# A helical minibinder on the surface of a YdhG-like protein

The surface that this minibinder covers on its target, a YdhG-like domain-containing protein, is a patch of β-strands and adjoining loops. Tyrosine, methionine and alanine give it a largely nonpolar floor, and basic side chains stand around the rim.

Target sequence: MVRSSAEDVDGYLAEVPEDRREALTRLRRLCRAELTGFEEVMAYGMPAYERNGTAEIAFASQRQCISFYLMRSDVREAFEERLAEQDMGKGCLRFRKPERVDFDLVRDLLKATAAAPGTIC

Starting binder, 63 residues: SPEAEERRLRRALAAAILLYFRAKEAELDDKKKAEEEIEKFLEKVEREKMTGKEGLEELKKIA

Modelled complex:
Amino acid sequence: MVRSSAEDVDGYLAEVPEDRREALTRLRRLCRAELTGFEEVMAYGMPAYERNGTAEIAFASQRQCISFYLMRSDVREAFEERLAEQDMGKGCLRFRKPERVDFDLVRDLLKATAAAPGTIC
Amino acid sequence: SPEAEERRLRRALAAAILLYFRAKEAELDDKKKAEEEIEKFLEKVEREKMTGKEGLEELKKIA
Repeated sequence: MVRSSAEDVDGYLAEVPEDRREALTRLRRLCRAELTGFEEVMAYGMPAYERNGTAEIAFASQRQCISFYLMRSDVREAFEERLAEQDMGKGCLRFRKPERVDFDLVRDLLKATAAAPGTIC
Repeated sequence: SPEAEERRLRRALAAAILLYFRAKEAELDDKKKAEEEIEKFLEKVEREKMTGKEGLEELKKIA
């Protein structure tokens, strides 16, 4: 995946592969709905969500998957059991097929992230 | 206070470095190359004694 030069998330979503656009648009809607008080920005070629200047959430269309980045190690630890069933790298949920994105899990992760400040790792 | 603002900016920088590393790792599909790029950046920050603000500005230039 070539890193996006889009200036905002609207431009980013116009550039992503068509077969992933609906899933990524839904991810954006969940982030905006759940991350009250966060600022939506483009960072390092991907949509990111910052609280007081610190990025806690991002997502992207990558070469082989949709990636959802969760920078909060405390939230990852709290969801250890649910995340054990997922393709979870360190800080990154990977969804190879857009139709397999687990939006209920993502929503719950976003709610936990928004509920309190916590550990970045 | 200036100390509190610097602490905030250093936390922001730590998150930005980690996110940038993840983006580079995915882009390059090569963890070691991504680590080398991050190590070069960190060496520059330390060598030039950059503040959190300066580090964030510098990272934006290479991102």

The binder lays its first helix across this patch. Its L19 sits among target Y44, M46, A58, Y69 and M71, while its R8, R11 and R22 form hydrogen bonds to the target's backbone. All structures and effects on binding described here are computed predictions, not measurements. Each candidate makes one change to the parent, meaning the best design so far, and is compared with it.

## 1. A15->Y

A15->Y gives a far poorer predicted binder. In the parent, this helix 1 alanine only grazes target T54, A55, M71 and I120; with tyrosine, the binder has no reliable placement. The light contact probably reflects a close fit, with too little room for a ring.

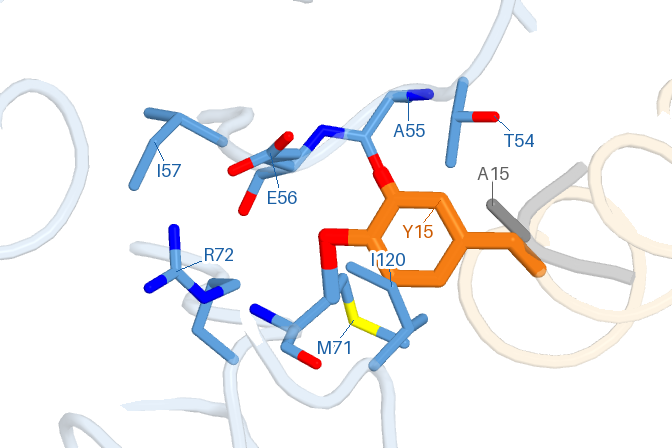
A15->Y near target T54, A55, M71 and I120, with the old side chain in gray, the new one in orange and target residues in blue. Throughout, dashed lines are the polar contacts of just the one model drawn; the description keeps to bonds found in a majority of the models.

## 2. A63->E

With A63->E, predicted binding is about the same, and the parent stays. The binder's last residue rests against target Y44 as either alanine or glutamate. Some contacts of binder R22 shift, to no net effect. The chain end seems to have room for a longer, charged side chain.

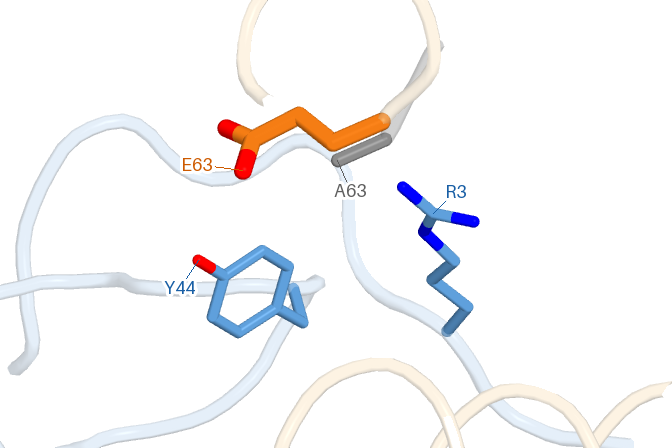
A63->E beside target R3 and Y44.

## 3. D29->N

D29->N yields an equivalent predicted binder and is not kept. The aspartate, in the loop after helix 1, merely brushes target R63, and asparagine finds no lasting partner. Although an arginine is nearby, the negative charge apparently contributes little.

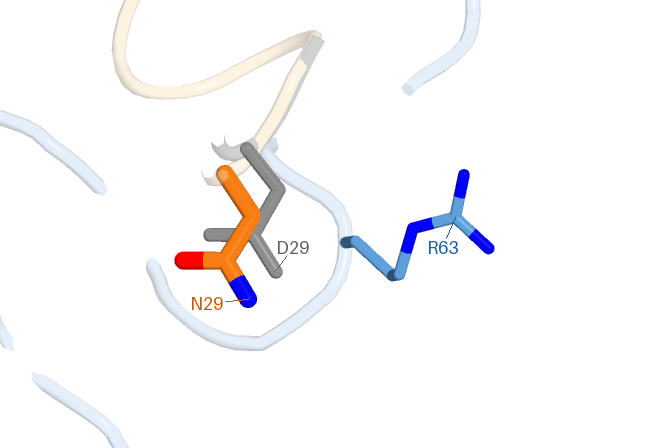
D29->N with target R63.

## 4. L19->W

The L19->W candidate is a much poorer predicted binder. Leucine reaches from helix 1 into the nonpolar cluster of target Y44, M46, A58, Y69 and M71, whereas tryptophan leaves the complex without a dependable model. Both are hydrophobic, so the likely problem is the size and rigid shape of the indole.

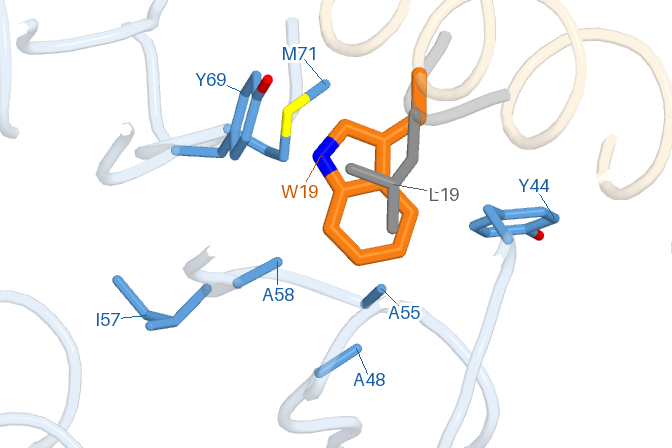
L19->W among target Y44, A58, Y69 and M71.

## 5. A23->I

A23->I makes a poorer predicted binder. Late in helix 1, alanine lightly touches target Y44 and M46; isoleucine presses against both and reaches Y69. Elsewhere, binder Y20 loses its packing with target Y44, binder A26 leaves target Q62, and binder R11 loses its hydrogen bond to target G118. The branched side chain may gain local contact by nudging the helix out of position.

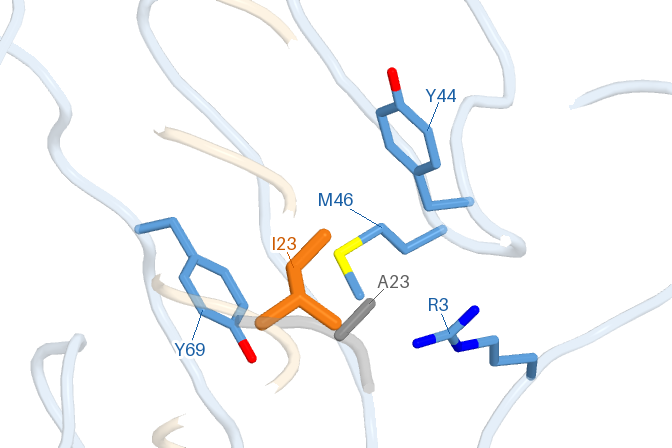
A23->I facing target Y44, M46 and Y69.

## 6. A16->I

A far poorer predicted binder results from A16->I. The alanine methyl on helix 1 lies against target Y44, and with isoleucine no convincing bound arrangement emerges. A small residue probably lets the helix approach this ring closely.

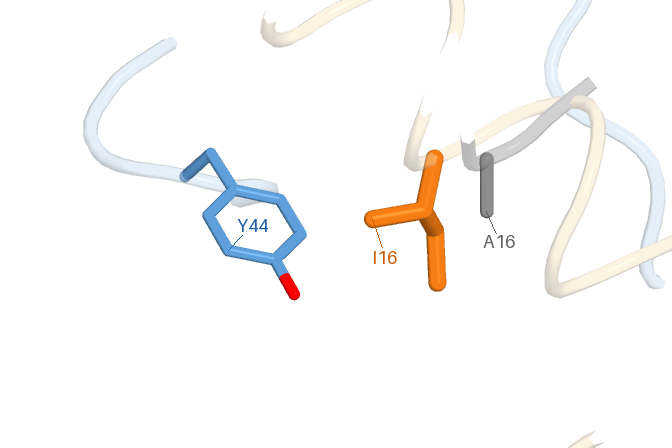
A16->I next to target Y44.

## 7. L18->K

L18->K leaves the design a poorer predicted binder. Leucine on helix 1 contacts target M71 and C121; lysine keeps only C121, and the hydrogen bond from binder R11 to target G118 disappears. Binder R22 picks up contacts with target M71 and C121 without making up the loss. A flexible cation may be ill suited to a nonpolar spot bordered by basic residues.

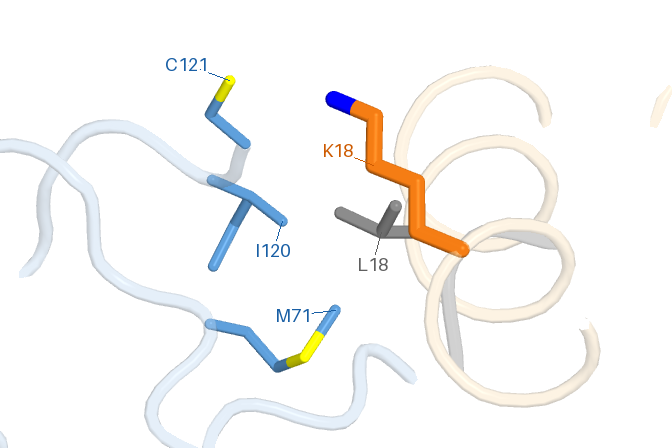
L18->K near target M71, I120 and C121.

## 8. A15->L

The candidate carrying A15->L is a much poorer predicted binder. Alanine's glancing contacts with target T54, A55, M71 and I120 give way to an uncertain placement of the whole binder. An aliphatic side chain fares as badly as tyrosine, which points to bulk as the cause.

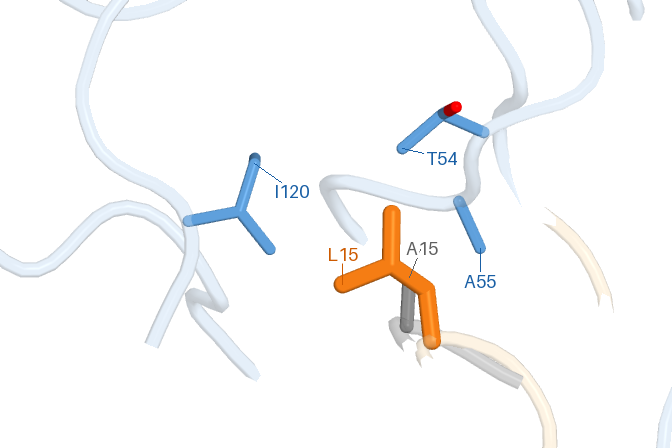
A15->L with target T54, A55 and I120.

## 9. Y20->Q

Y20->Q produces a poorer predicted binder. Both residues lean from helix 1 onto target Y44, so the contacts alone do not explain the difference. One possibility is that an aromatic ring offers that tyrosine a broader, firmer surface than a flexible amide does.

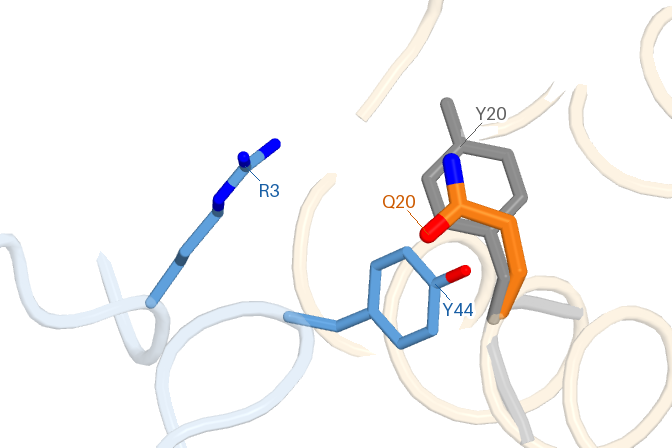
Y20->Q beside target R3 and Y44.

## 10. L18->H

L18->H gives a far better predicted binder, which becomes the parent. Histidine retains leucine's packing with target M71 and C121. Further along the binder, E25 gains a salt bridge to target R94, although binder R22 also comes near that positive charge. The flat, polar ring may seat helix 1 in a way that favors the ion pair, but the contacts at position 18 do not themselves account for so large a gain.

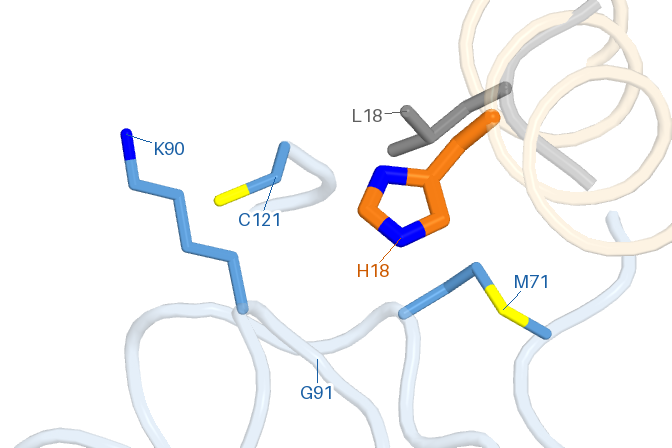
L18->H among target M71, K90, G91 and C121.

## 11. A23->G

On the H18 parent, A23->G makes a far poorer predicted binder. Alanine's faint contacts with target Y44 and M46 are exchanged for equally faint ones with M1, Q62 and Y69. Binder A15, H18 and R22 lose their packing with target A55, M71 and Y69, respectively. Glycine removes a methyl group and tends to loosen helices; taken with the isoleucine result, this suggests a need for a small residue that supports the helix.

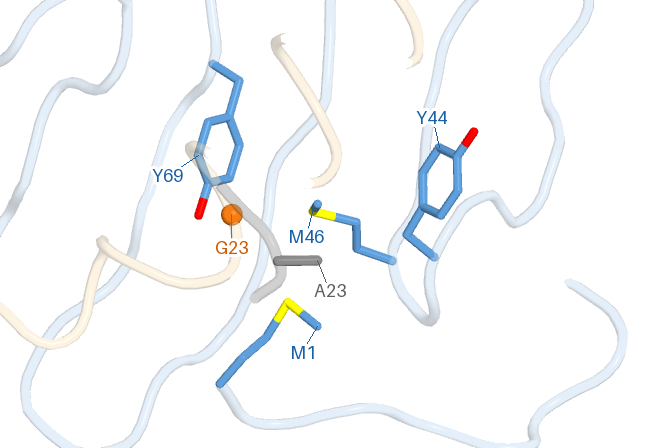
A23->G near target M1, Y44, M46 and Y69.

## 12. E27->G

The E27->G candidate is about level with the parent as a predicted binder, and glutamate is retained. This loop residue touches target M1 and forms a salt bridge with R3, while glycine holds no stable contact. The ion pair may be worth little, or new packing by binder R11 on target T54 and binder A23 on target M46 may offset its loss.

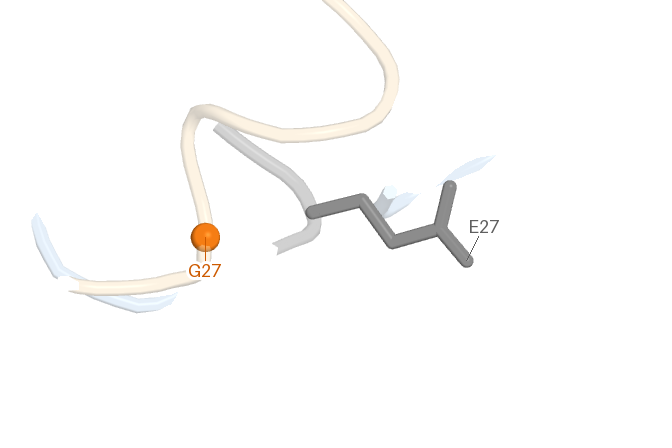
E27->G, with the old binder laid onto the new pose and no target residue close enough to draw.

## 13. Y20->D

With Y20->D, the design is a much poorer predicted binder. Tyrosine packs against target Y44, but the aspartate version cannot be placed with confidence. Short, charged and unfavorable in helices, aspartate is probably an even weaker substitute for the ring than glutamine.

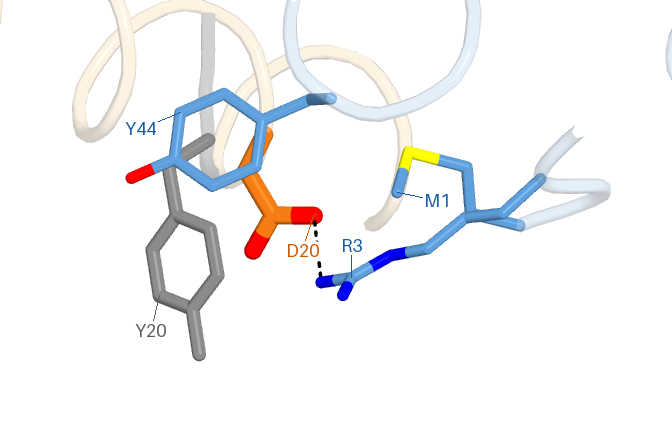
Y20->D with target M1, R3 and Y44.

## 14. H18->T

H18->T yields a poorer predicted binder. Threonine still touches target M71 and C121, but the salt bridge from binder E25 to target R94 is lost, as is the packing of binder A15 on target A55. Leucine, histidine and threonine reach the same partners, so histidine's advantage may lie in how its shape positions the helix.

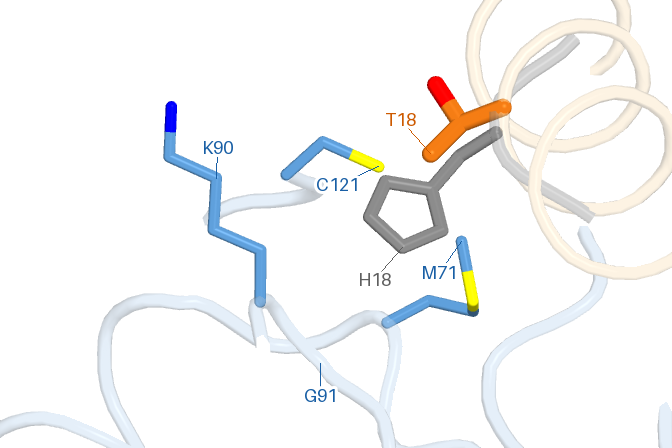
H18->T beside target M71, K90, G91 and C121.

## 15. A12->L

A12->L turns the parent into a far poorer predicted binder. Alanine sits against the target's strand residue T54, and leucine leaves the binding mode unresolved. Like A15 and A16, this position appears to lie where helix 1 runs too close to the target for a large side chain.

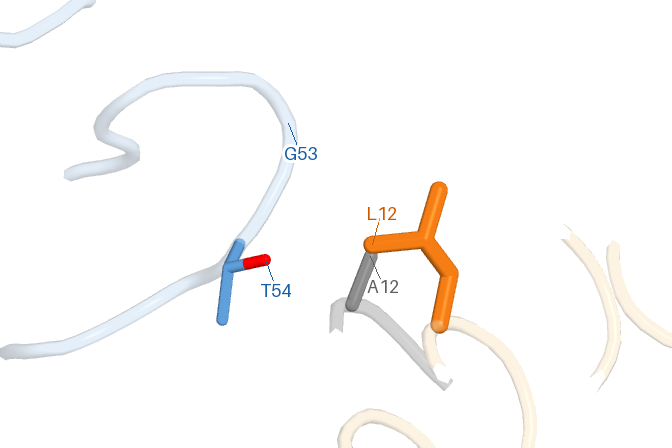
A12->L facing target G53 and T54.

## 16. A15->F

A much poorer predicted binder comes from A15->F. In this parent, alanine nestles against target A55; phenylalanine gives no trustworthy complex. Since the ring fares badly with or without tyrosine's hydroxyl, as does leucine, crowding remains the simplest inference.

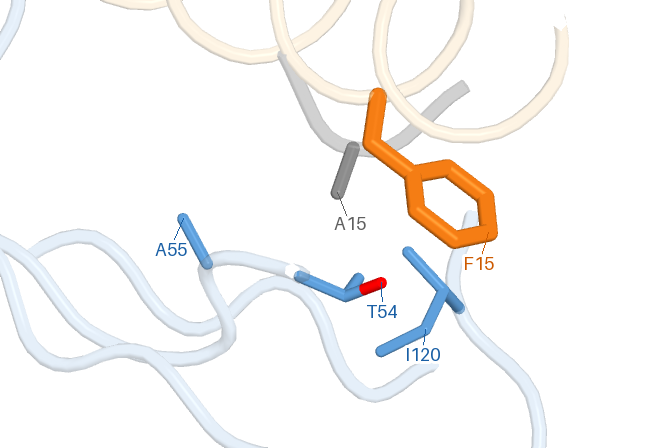
A15->F near target T54, A55 and I120.

## 17. Y20->K

The Y20->K candidate is a far poorer predicted binder. Lysine keeps contact with target Y44 but brings its positive charge close to target R3, and binder R22 loses its packing on target Y69. Repulsion may add to the cost, yet neutral and acidic replacements also lose ground, so the missing ring is the likely common cause.

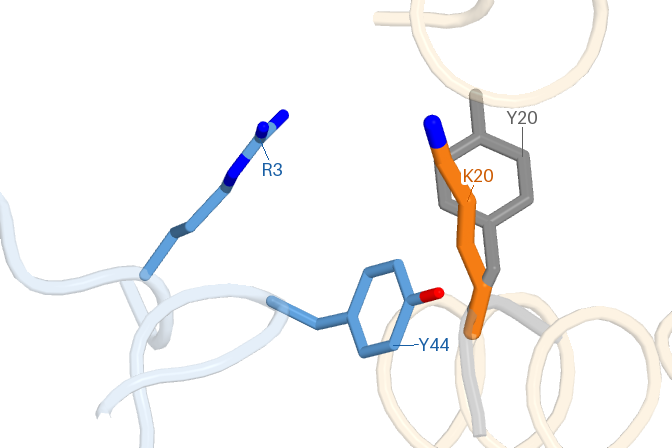
Y20->K next to target R3 and Y44.

## 18. K31->D

K31->D makes a better predicted binder and is carried forward alongside H18. The lysine, on helix 2, lies near the like charge of target K90. Aspartate instead packs against target G89 and K90, accepts a hydrogen bond from the K90 backbone and forms a salt bridge with R94. Contacts along helix 1 also shift, with binder R22 giving up its own hydrogen bond to target K90. Replacing repulsion with attraction at this basic rim plausibly explains the gain.

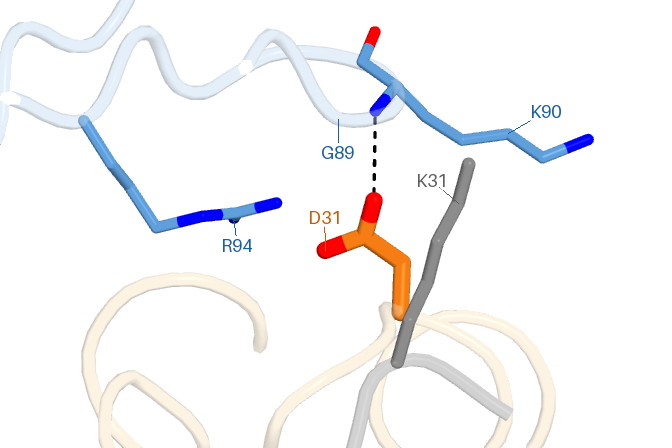
K31->D with target G89, K90 and R94, the old binder laid onto the new pose.

## 19. K24->Y

Against the parent carrying H18 and D31, K24->Y gives a far poorer predicted binder. K24, near the end of helix 1, shares a backbone-to-backbone hydrogen bond with target M1, whereas tyrosine makes no persistent contact. Binder R11, R22 and A26 also lose contacts with target P117, G91 and Q62, respectively. Because the bond to M1 does not use the lysine side chain, the effect is probably indirect, through the seating of the helix.

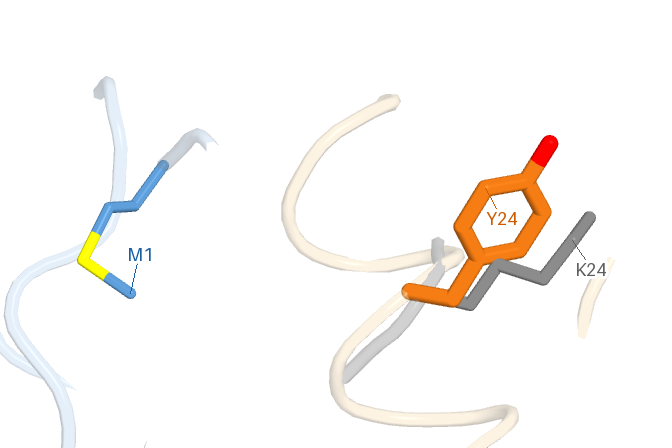
K24->Y beside target M1.

## The resulting design

The best design overall is candidate 18, which combines L18->H and K31->D. It is a far better predicted binder than the start, and its interface is modelled with confidence.

Final sequence: SPEAEERRLRRALAAAIHLYFRAKEAELDDDKKAEEEIEKFLEKVEREKMTGKEGLEELKKIA

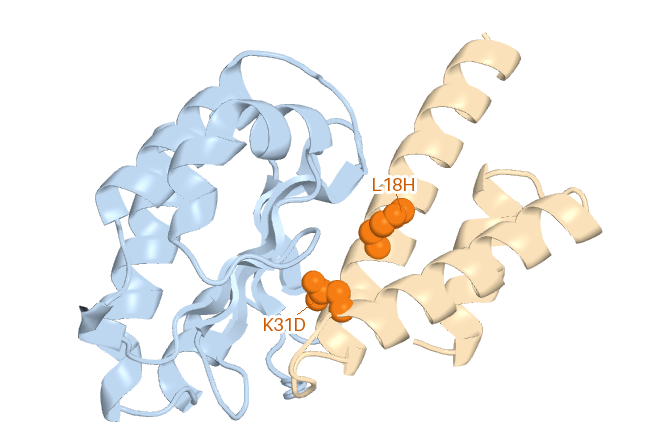
The whole final complex, with the target in pale blue, the binder in pale orange and the side chains from L18->H and K31->D as orange spheres.

## What this target wants from a binder

The predictions favor a helix that lies close against the target's nonpolar floor. At its center, binder L19 meets target Y44, M46, A58 and Y69, and leucine is strongly preferred to tryptophan. Around it, alanine is favored at binder positions 12, 15, 16 and 23. Sparse contact at such sites need not mean spare room: every enlargement tried is unfavorable, as is glycine at 23.

Beside this core, the predictions favor rings. Tyrosine at binder position 20, against target Y44, outperforms glutamine, aspartate and lysine. Histidine at 18, against target C121, is preferred to leucine, lysine and threonine.

At the rim, binder R8 and R11 hydrogen-bond to the target's backbone and binder R22 packs against target Y69, K90 and G91, though none of these arginines is tested directly. The favored residue at binder position 31 is aspartate, facing target K90 and R94. Binder positions 27, 29 and 63 tolerate the changes tried. For predicted binding, the things to avoid are added bulk beneath helix 1, tyrosine in place of binder K24, and lysine at binder positions 20 or 31, where it meets the target's own positive charges.